# A minibinder against an RNA-binding S4 domain-containing protein

A lone phenylalanine, set between a cysteine and a proline at the end of a strand, was the landmark of the binding site on this RNA-binding S4 domain-containing protein from Gemmatimonadota. Beside it lay a helix whose face mixed small nonpolar side chains with acidic ones.

The target sequence was: MPDALRVDVLLHRLRITRSRSEAKAACDVGAVLVDRNAVRASHTVEPGQRIEVCFPHRLLEIELLESPGKSISKQAVRELYTVLRDEQVSGRTDV

The starting minibinder, 87 residues long, was: GKSYEEIARELAKEVAEKFRGKKGKEVIDYVLSKIKSSEELKERVKVLGARTYFIMEEELEKAKSPEDFFLRFANYVKERYKEEKSQ

Co-folded model of the target and the binder:
């Protein structure tokens, strides 16, 4: 059964952020949306929901297909979500 | 209202008093809590997005004190915000 995960755990397991702390900070600054609403790090996400993450000069939106396990490999994780948008945003890429 | 620079200077003083020169990741957590509760700071820092924590760690490593850390970070945000507006 797919399990709901906190968005901070989810982003780290999907390797969208490098750590859970980065995911939490992203939520704290309003850079993470779930189904178009800014969320706290503790907000749970289920398969089928859409997550938008803002980076410097990059906007990433994904749809979660299956919740990741704790030790999922980098290659396997790419099968767990679909990229809906991955757009260069105005500005510079220096991270 | 207060300018970004004035808000940043005020928070830098709060950081200096709170930590009295001690550097540690708790400084980052404190600053994030202040950003989270301030719409003006949140709007500016949002340009860093999901890289916010990483950048804060890098600036903390370079800094001589918690106050220096925050001033360095605030300047980084200011420059990135300017770049976003110039496009």
């Amino acid at each position: 059964m797919p399990d709901a995960l906190r968005v901070d755990v989810l982003l780290h397991r999907l390797r969208i952020t490098r750590s859970r702390s980065e995911a939490k900070a992203a939520c704290d600054v309003g850079a993470v949306l779930v189904d178009r609403n800014a969320v706290r790090a503790s907000h749970t996400v289920e398969p089928g929901q859409r997550i938008e993450v803002c980076f410097p000069h990059r906007l990433l939106e994904i749809e979660l297909l299956e919740s990741p396990g704790k030790s999922i490999s980098k290659q396997a994780v790419r099968e767990l979500y679909t990229v809906l948008r991955d757009e260069q945003v105005s500005g510079r890429t220096d991270v | 209202g207060k300018s970004y620079e004035e808000i940043a200077r005020e928070l830098a003083k709060e950081v200096a008093e709170k930590f009295r020169g001690k550097k540690g990741k708790e400084v980052i957590d404190y600053v994030l809590s202040k950003i989270k509760s301030s719409e003006e700071l949140k709007e500016r820092v949002k340009v860093l997005g999901a890289r916010t924590y990483f950048i804060m760690e890098e600036e903390l490593e370079k800094a001589k004190s918690p106050e220096d850390f925050f001033l360095r970070f605030a300047n980084y945000v200011k420059e990135r915000y300017k770049e976003e507006k110039s496009q």

In the starting model, binder residues L32, K36, K42, V45 and Y53 covered the target helix from S21 to V29, and binder K46 rested on G30 in the loop beyond it. The binder's A50 made a backbone-to-backbone hydrogen bond with target C54 and, together with its neighbour R51, lay against that phenylalanine, F55. Further out, binder F54, R80 and Q87 met target R18, H57 and G91, respectively.

Every structure here, and every gain, loss or tie, came from computation and not from measurement. Each round made one substitution in the template, meaning the best design up to that point.

Round 1. K42S, in the binder's third helix, made predicted binding far weaker. The lysine had lain against target V29, and the serine variant could not be placed on the target with confidence. The hydrocarbon stem of a lysine can cover a valine in a way that a short serine cannot, which may account for part of the loss. The starting design remained the template.

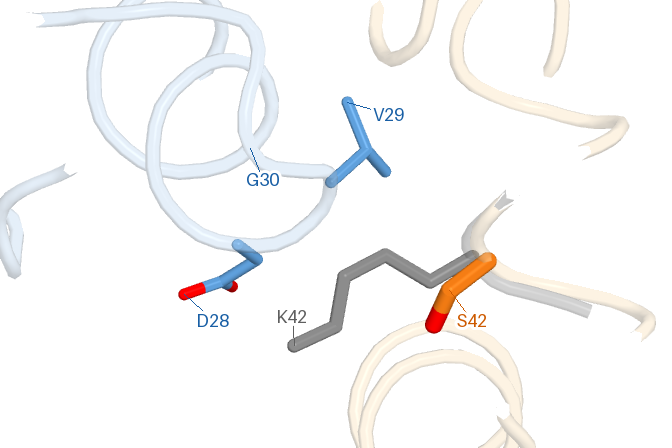
K42S is overlaid on the earlier pose, with the old side chain in gray, the new one in orange, and target D28, V29 and G30 in blue. The close-ups each come from a single predicted structure, whose polar contacts are dashed; the text follows the consensus of the predictions, so the two can differ.

Round 2. With R80D, in the fifth helix, computed binding went down sharply. The arginine had rested on target H57 and hydrogen-bonded to it, whereas the variant gave no reliable complex. Aspartate is much shorter, opposite in charge and normally unable to donate a side-chain hydrogen bond, and any of those differences could have mattered.

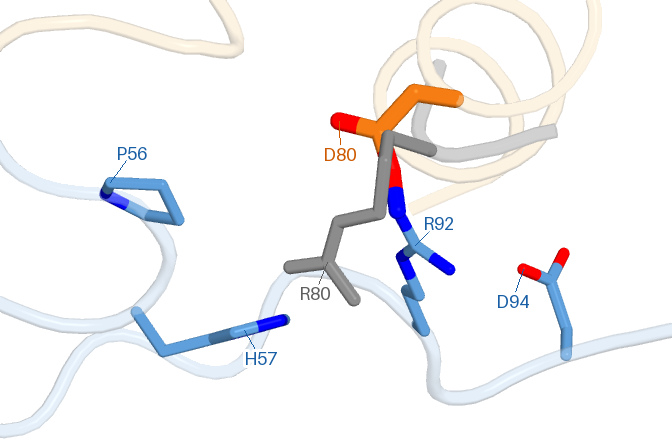
R80D is shown with target P56, H57, R92 and D94.

Round 3. Predicted affinity was far lower for L32H, in the second helix. Leucine had covered target A25, a simple meeting of nonpolar groups, and with histidine the binder's position became uncertain. An alanine methyl offers a polar ring no hydrogen-bond partner, so histidine was probably a poor match there.

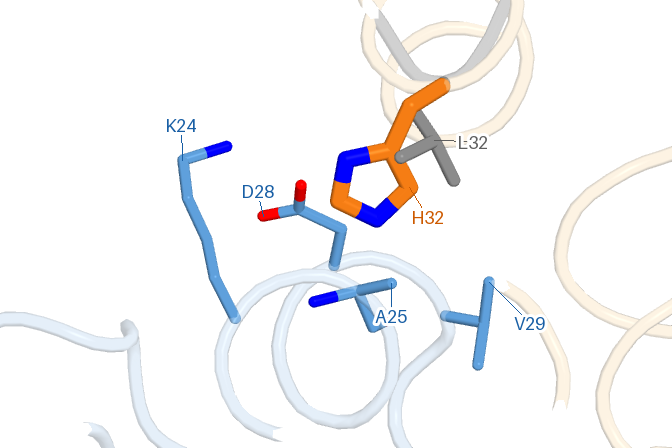
L32H is superimposed on the earlier pose beside target K24, A25, D28 and V29.

Round 4. F54R, in the fourth helix, gave stronger predicted binding and became the template. Like the phenylalanine before it, the arginine lay against target R18, although this now brought like charges together. Elsewhere, binder R80 gained a hydrogen bond to the backbone of target P56. The contact with R18 did not itself explain the gain, but a long, positive side chain may have suited a spot that also had the acidic target E22 nearby.

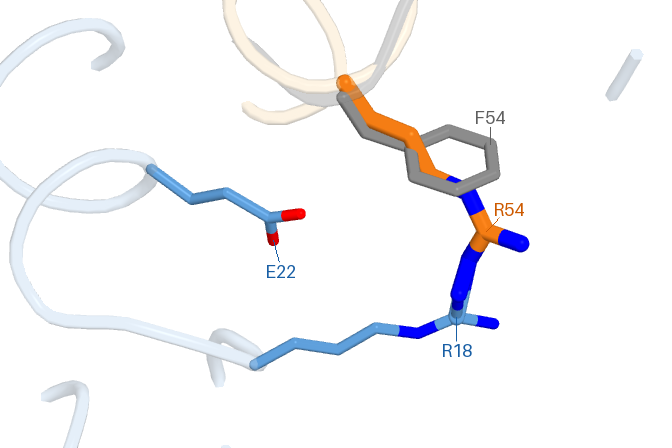
F54R is shown with target R18 and E22.

Round 5. K36S, in the second helix, left predicted affinity far below that of the new template. The lysine had lain against target D28 and formed a salt bridge with it, while serine found no consistent partner. The binder also shifted on the target, and its R80 lost the hydrogen bond to the target P56 backbone. The charge pair therefore seemed to help hold the whole binder in register.

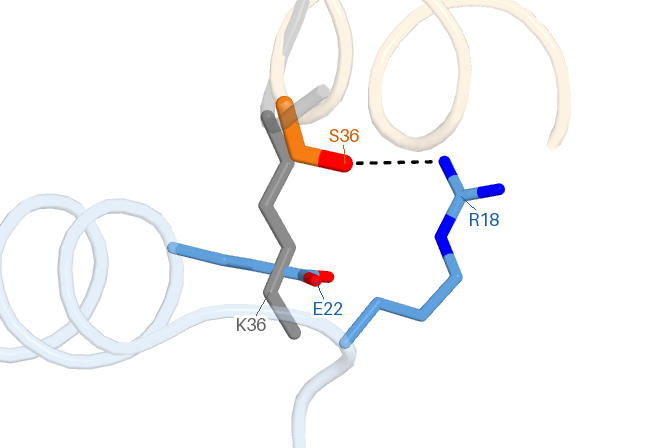
K36S is shown with the old binder overlaid on the new pose, along with target R18 and E22.

Round 6. Q87L, at the binder's C-terminus, left computed binding about where it was. The glutamine had touched target G91, and the leucine settled against the adjacent S90, while the bond from binder R80 to the target P56 backbone disappeared. A chain end meeting a loop plausibly had room to accommodate either residue. The template kept Q87.

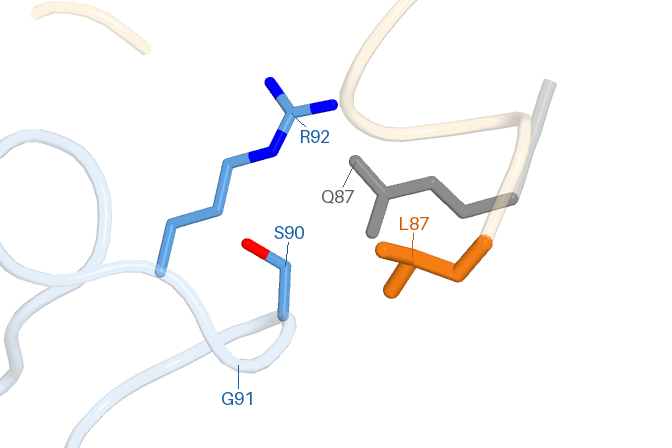
Q87L appears beside target S90, G91 and R92.

Round 7. Predicted binding was much weaker with V47Y, in the third helix. The valine had only grazed target P56, yet the tyrosine variant had no dependable bound arrangement. With so little direct contact to lose, the likelier cause was that a large ring crowded the interface or disturbed the end of the binder's helix.

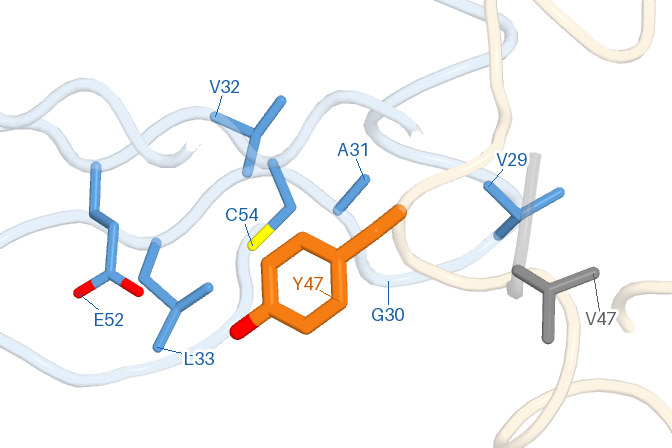
V47Y is overlaid on the earlier pose among target V29, G30, A31, V32, L33, E52 and C54.

Round 8. A50D, in the loop between the third and fourth helices, sent computed binding steeply down. Alanine had sat against target F55 while its backbone bonded to that of target C54, and no trustworthy complex emerged with aspartate. Backbone pairing requires a close approach, so the substitution probably forced a charge against a nonpolar surface where water could not easily reach it.

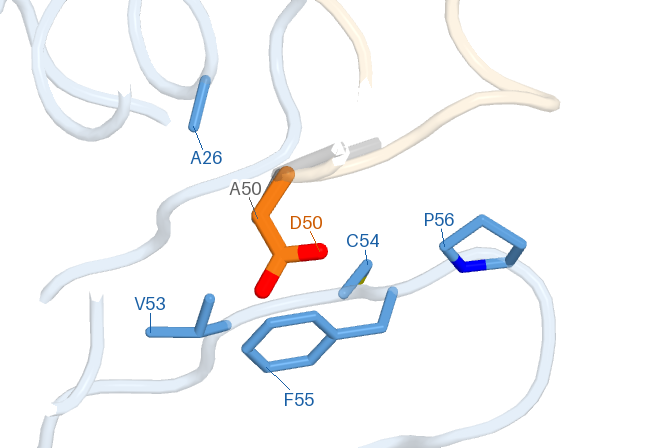
A50D is superimposed on the earlier pose with target A26, V53, C54, F55 and P56.

Round 9. Predicted affinity was higher with E84R, in the fifth helix, and the template now carried F54R+E84R. The glutamate had made no lasting contact with the target. The arginine donated a hydrogen bond to the backbone of target P56, while binder R80 gave up its own bond to that backbone. Because one donor replaced another, the benefit may have come as much from removing the negative charge as from the new bond.

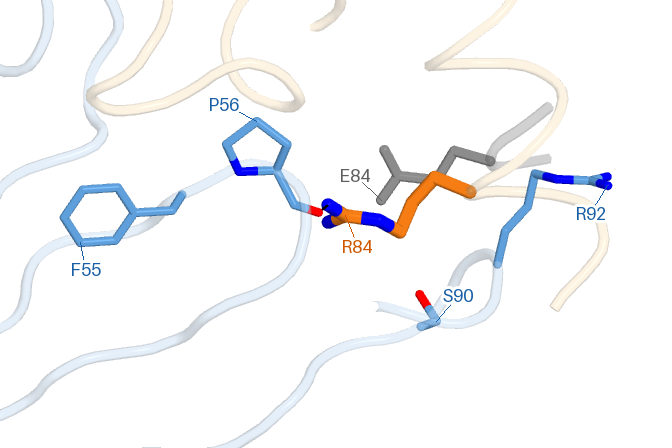
E84R is shown with target F55, P56, S90 and R92.

Round 10. K42E weakened predicted binding greatly. Where lysine had lain against target V29, glutamate merely brushed target D28, putting one acid near another. Taken with the serine result, this suggested that the position needed a long nonpolar stem over the valine, a positive charge near the aspartate, or both.

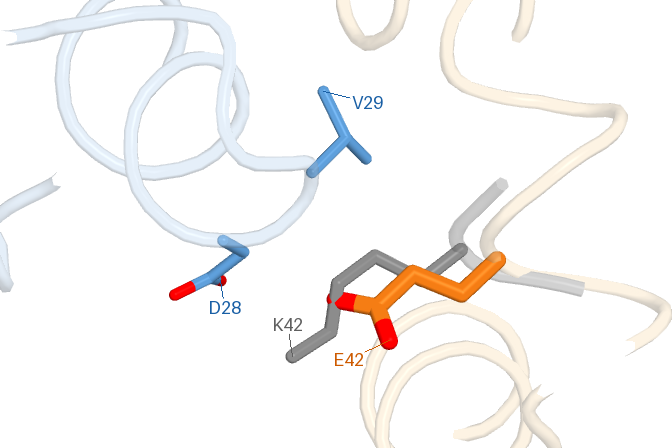
K42E appears next to target D28 and V29.

Round 11. Computed binding went down with R54W. In the current template, binder R54 both lay against target R18 and formed a salt bridge with target E22. Tryptophan kept the R18 contact but could not supply the bridge, and binder E83 also lost its contact with target R92. Both aromatic residues had now fared worse than arginine, which pointed to charge more than bulk.

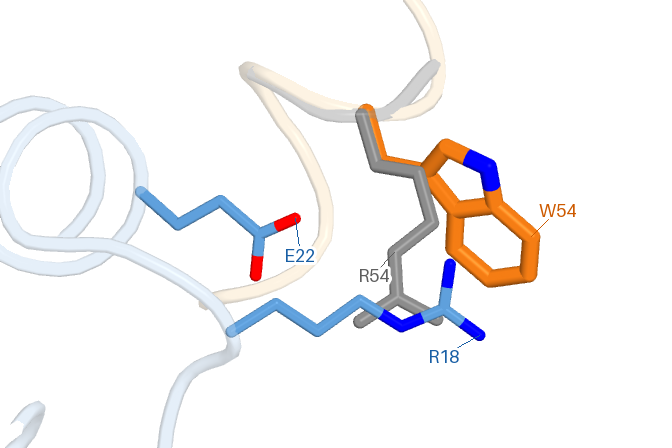
R54W is shown beside target R18 and E22.

Round 12. R84Q made no appreciable difference to predicted affinity, and the template retained R84. The hydrogen bond to the target P56 backbone was gone, and glutamine made only a glancing contact with target V89. That bond thus appeared dispensable, supporting the idea that the gain in round 9 owed more to losing glutamate than to acquiring arginine.

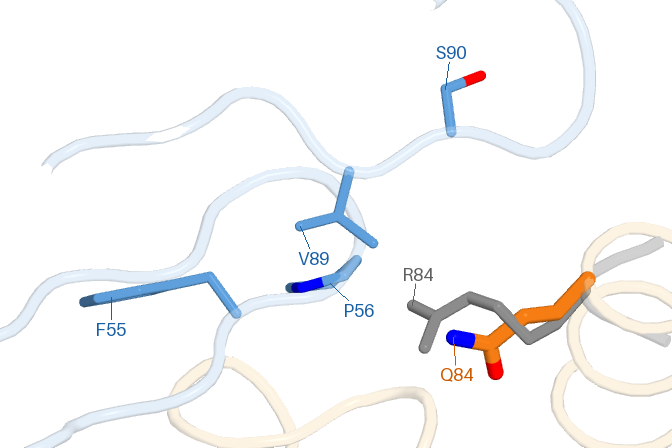
R84Q is shown with target F55, P56, V89 and S90.

Round 13. For L48W, at the end of the third helix, predicted binding was far weaker. Leucine had made light contact with target F55 and P56, and the tryptophan variant could not be positioned reliably. As at binder position 47, a light contact apparently did not mean spare room, although disruption of the binder's own packing was also possible.

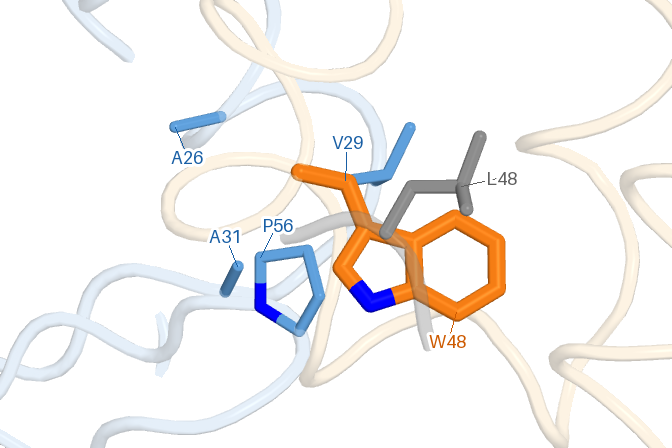
L48W is overlaid on the earlier pose with target A26, V29, A31 and P56.

Round 14. K36I brought a large drop in computed binding. It removed the lysine that had paired with target D28, and the resulting complex was too uncertain to interpret. Since neither a small polar residue nor a branched hydrophobic one could stand in, the lysine's reach and positive charge were probably what counted.

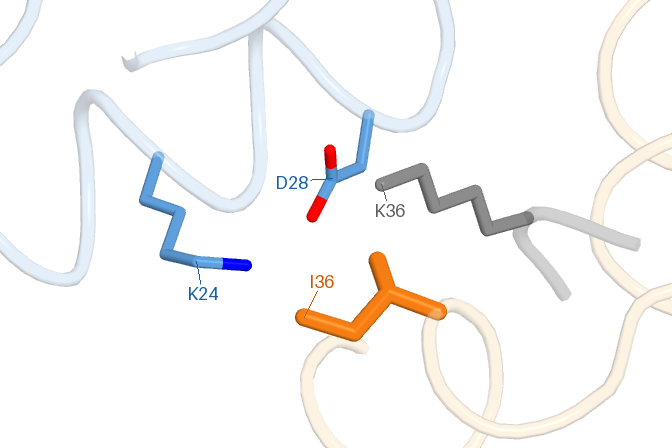
K36I appears with target K24 and D28.

Round 15. Predicted affinity was lower with R54N. The shorter asparagine only skimmed target R18 and E22, giving up the close contact with the first and the salt bridge with the second. Binder R51 now sat near the like-charged target R18, and binder R80 regained its bond to the target P56 backbone without making up the difference. Polarity alone seemed insufficient at this position.

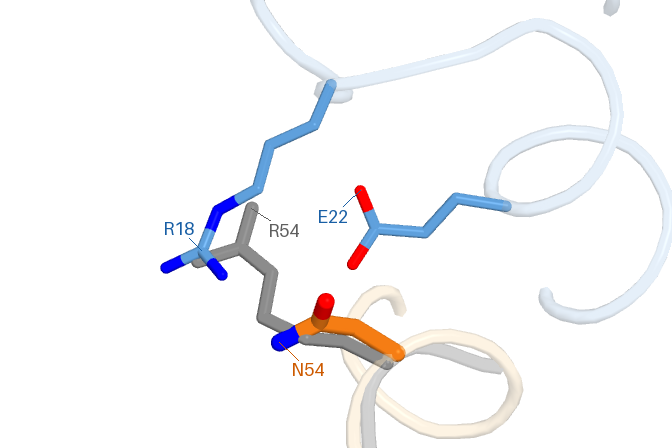
R54N is shown alongside target R18 and E22.

Round 16. With K46R, in the third helix, predicted binding was essentially unchanged. Arginine rested on target G30 just as lysine had, suggesting that either long, basic side chain could lie across this part of the target loop. The substitution was not carried forward.

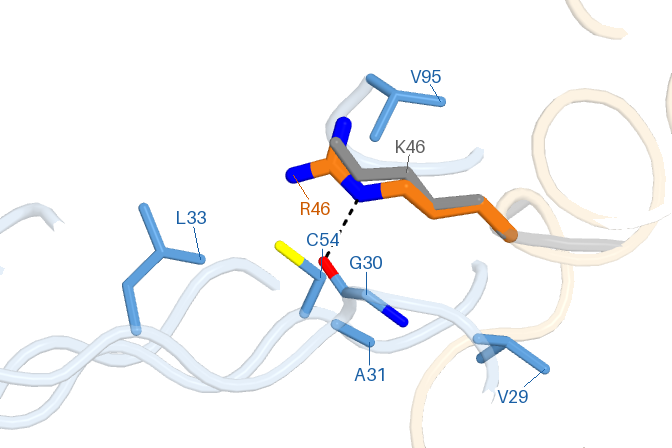
K46R is shown among target V29, G30, A31, L33, C54 and V95.

Round 17. Computed binding fell a long way with T52W, in the fourth helix. Threonine had been in marginal contact with target V29, and no convincing placement was found for the variant. The indole was presumably too large for the space where the binder met the target helix.

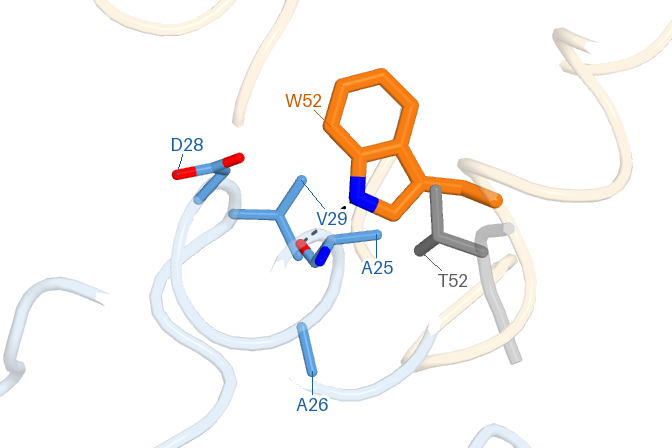
T52W appears with target A25, A26, D28 and V29.

Round 18. G49A, in the loop after the third helix, gave a far lower predicted affinity. The glycine had lightly touched target A26, V29, A31 and C54, where helix, loop and strand converged, and adding one methyl group left the binding mode unresolved. There may have been no room for a side chain, or the turn may have needed backbone angles that only glycine adopts easily.

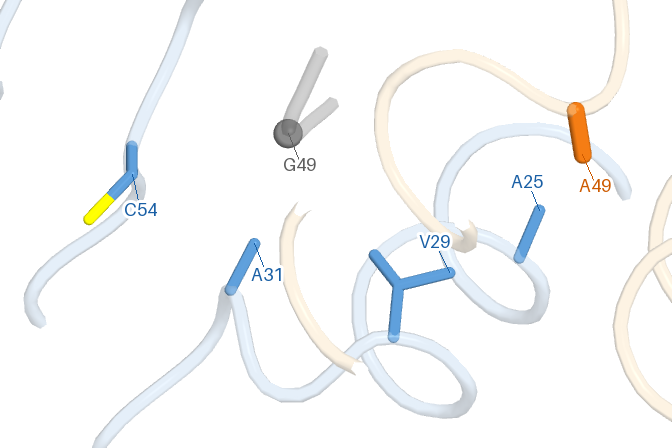
G49A is superimposed on the earlier pose with target A25, V29, A31 and C54.

Round 19. G49V also made predicted binding much weaker. The glycine's close approach to the target again gave way to a complex that could not be modelled with confidence. A branched valine would aggravate both crowding and backbone strain, so the result agreed with either explanation without separating them. The template kept its glycine.

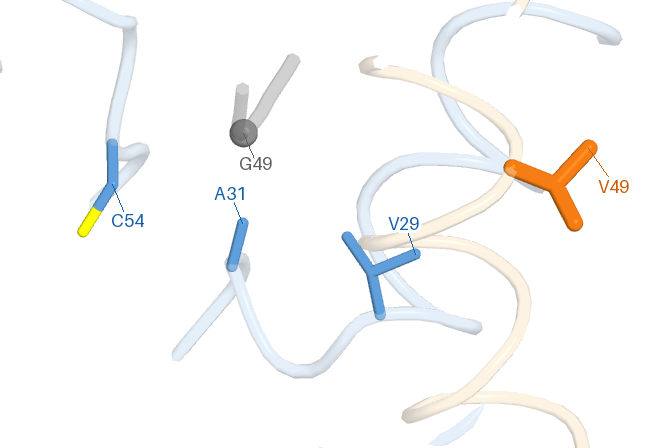
G49V is overlaid on the earlier pose with target V29, A31 and C54.

The best design overall was F54R+E84R, which had a confidently modelled interface and far stronger predicted binding than the starting design.

Its sequence was: GKSYEEIARELAKEVAEKFRGKKGKEVIDYVLSKIKSSEELKERVKVLGARTYRIMEEELEKAKSPEDFFLRFANYVKERYKERKSQ

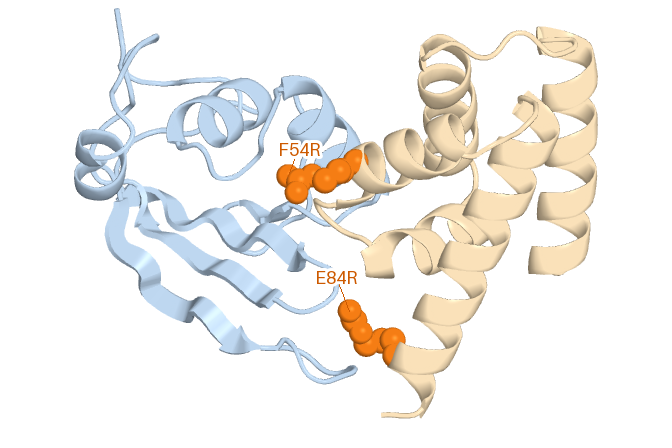
The final complex is shown with the target in pale blue, the binder in pale orange, and the side chains changed by F54R+E84R as orange spheres.

At the centre of the site, the predictions favored a compact binder turn, with glycine at 49 and a small nonpolar residue at 50 that lay on target F55 and paired its backbone with target C54. Along the target helix they favored an aliphatic L32 over target A25, a long, positive K36 reaching target D28, and K42 across target V29. Binder V45, R51 and Y53 also contributed to the modelled interface, but were never varied.

Around that centre, the predictions preferred arginine at binder position 54, where it could reach target E22 despite the nearby target R18. They also preferred arginine over aspartate at 80, and arginine or glutamine over glutamate at 84. Lysine and arginine served about equally at 46, as did glutamine and leucine at 87. The changes to avoid, as judged by computed binding, were acidic residues at binder positions 42, 50, 80 and 84, large aromatics at 47, 48 and 52, histidine at 32, loss of the lysines at 36 and 42, and even a small side chain at 49.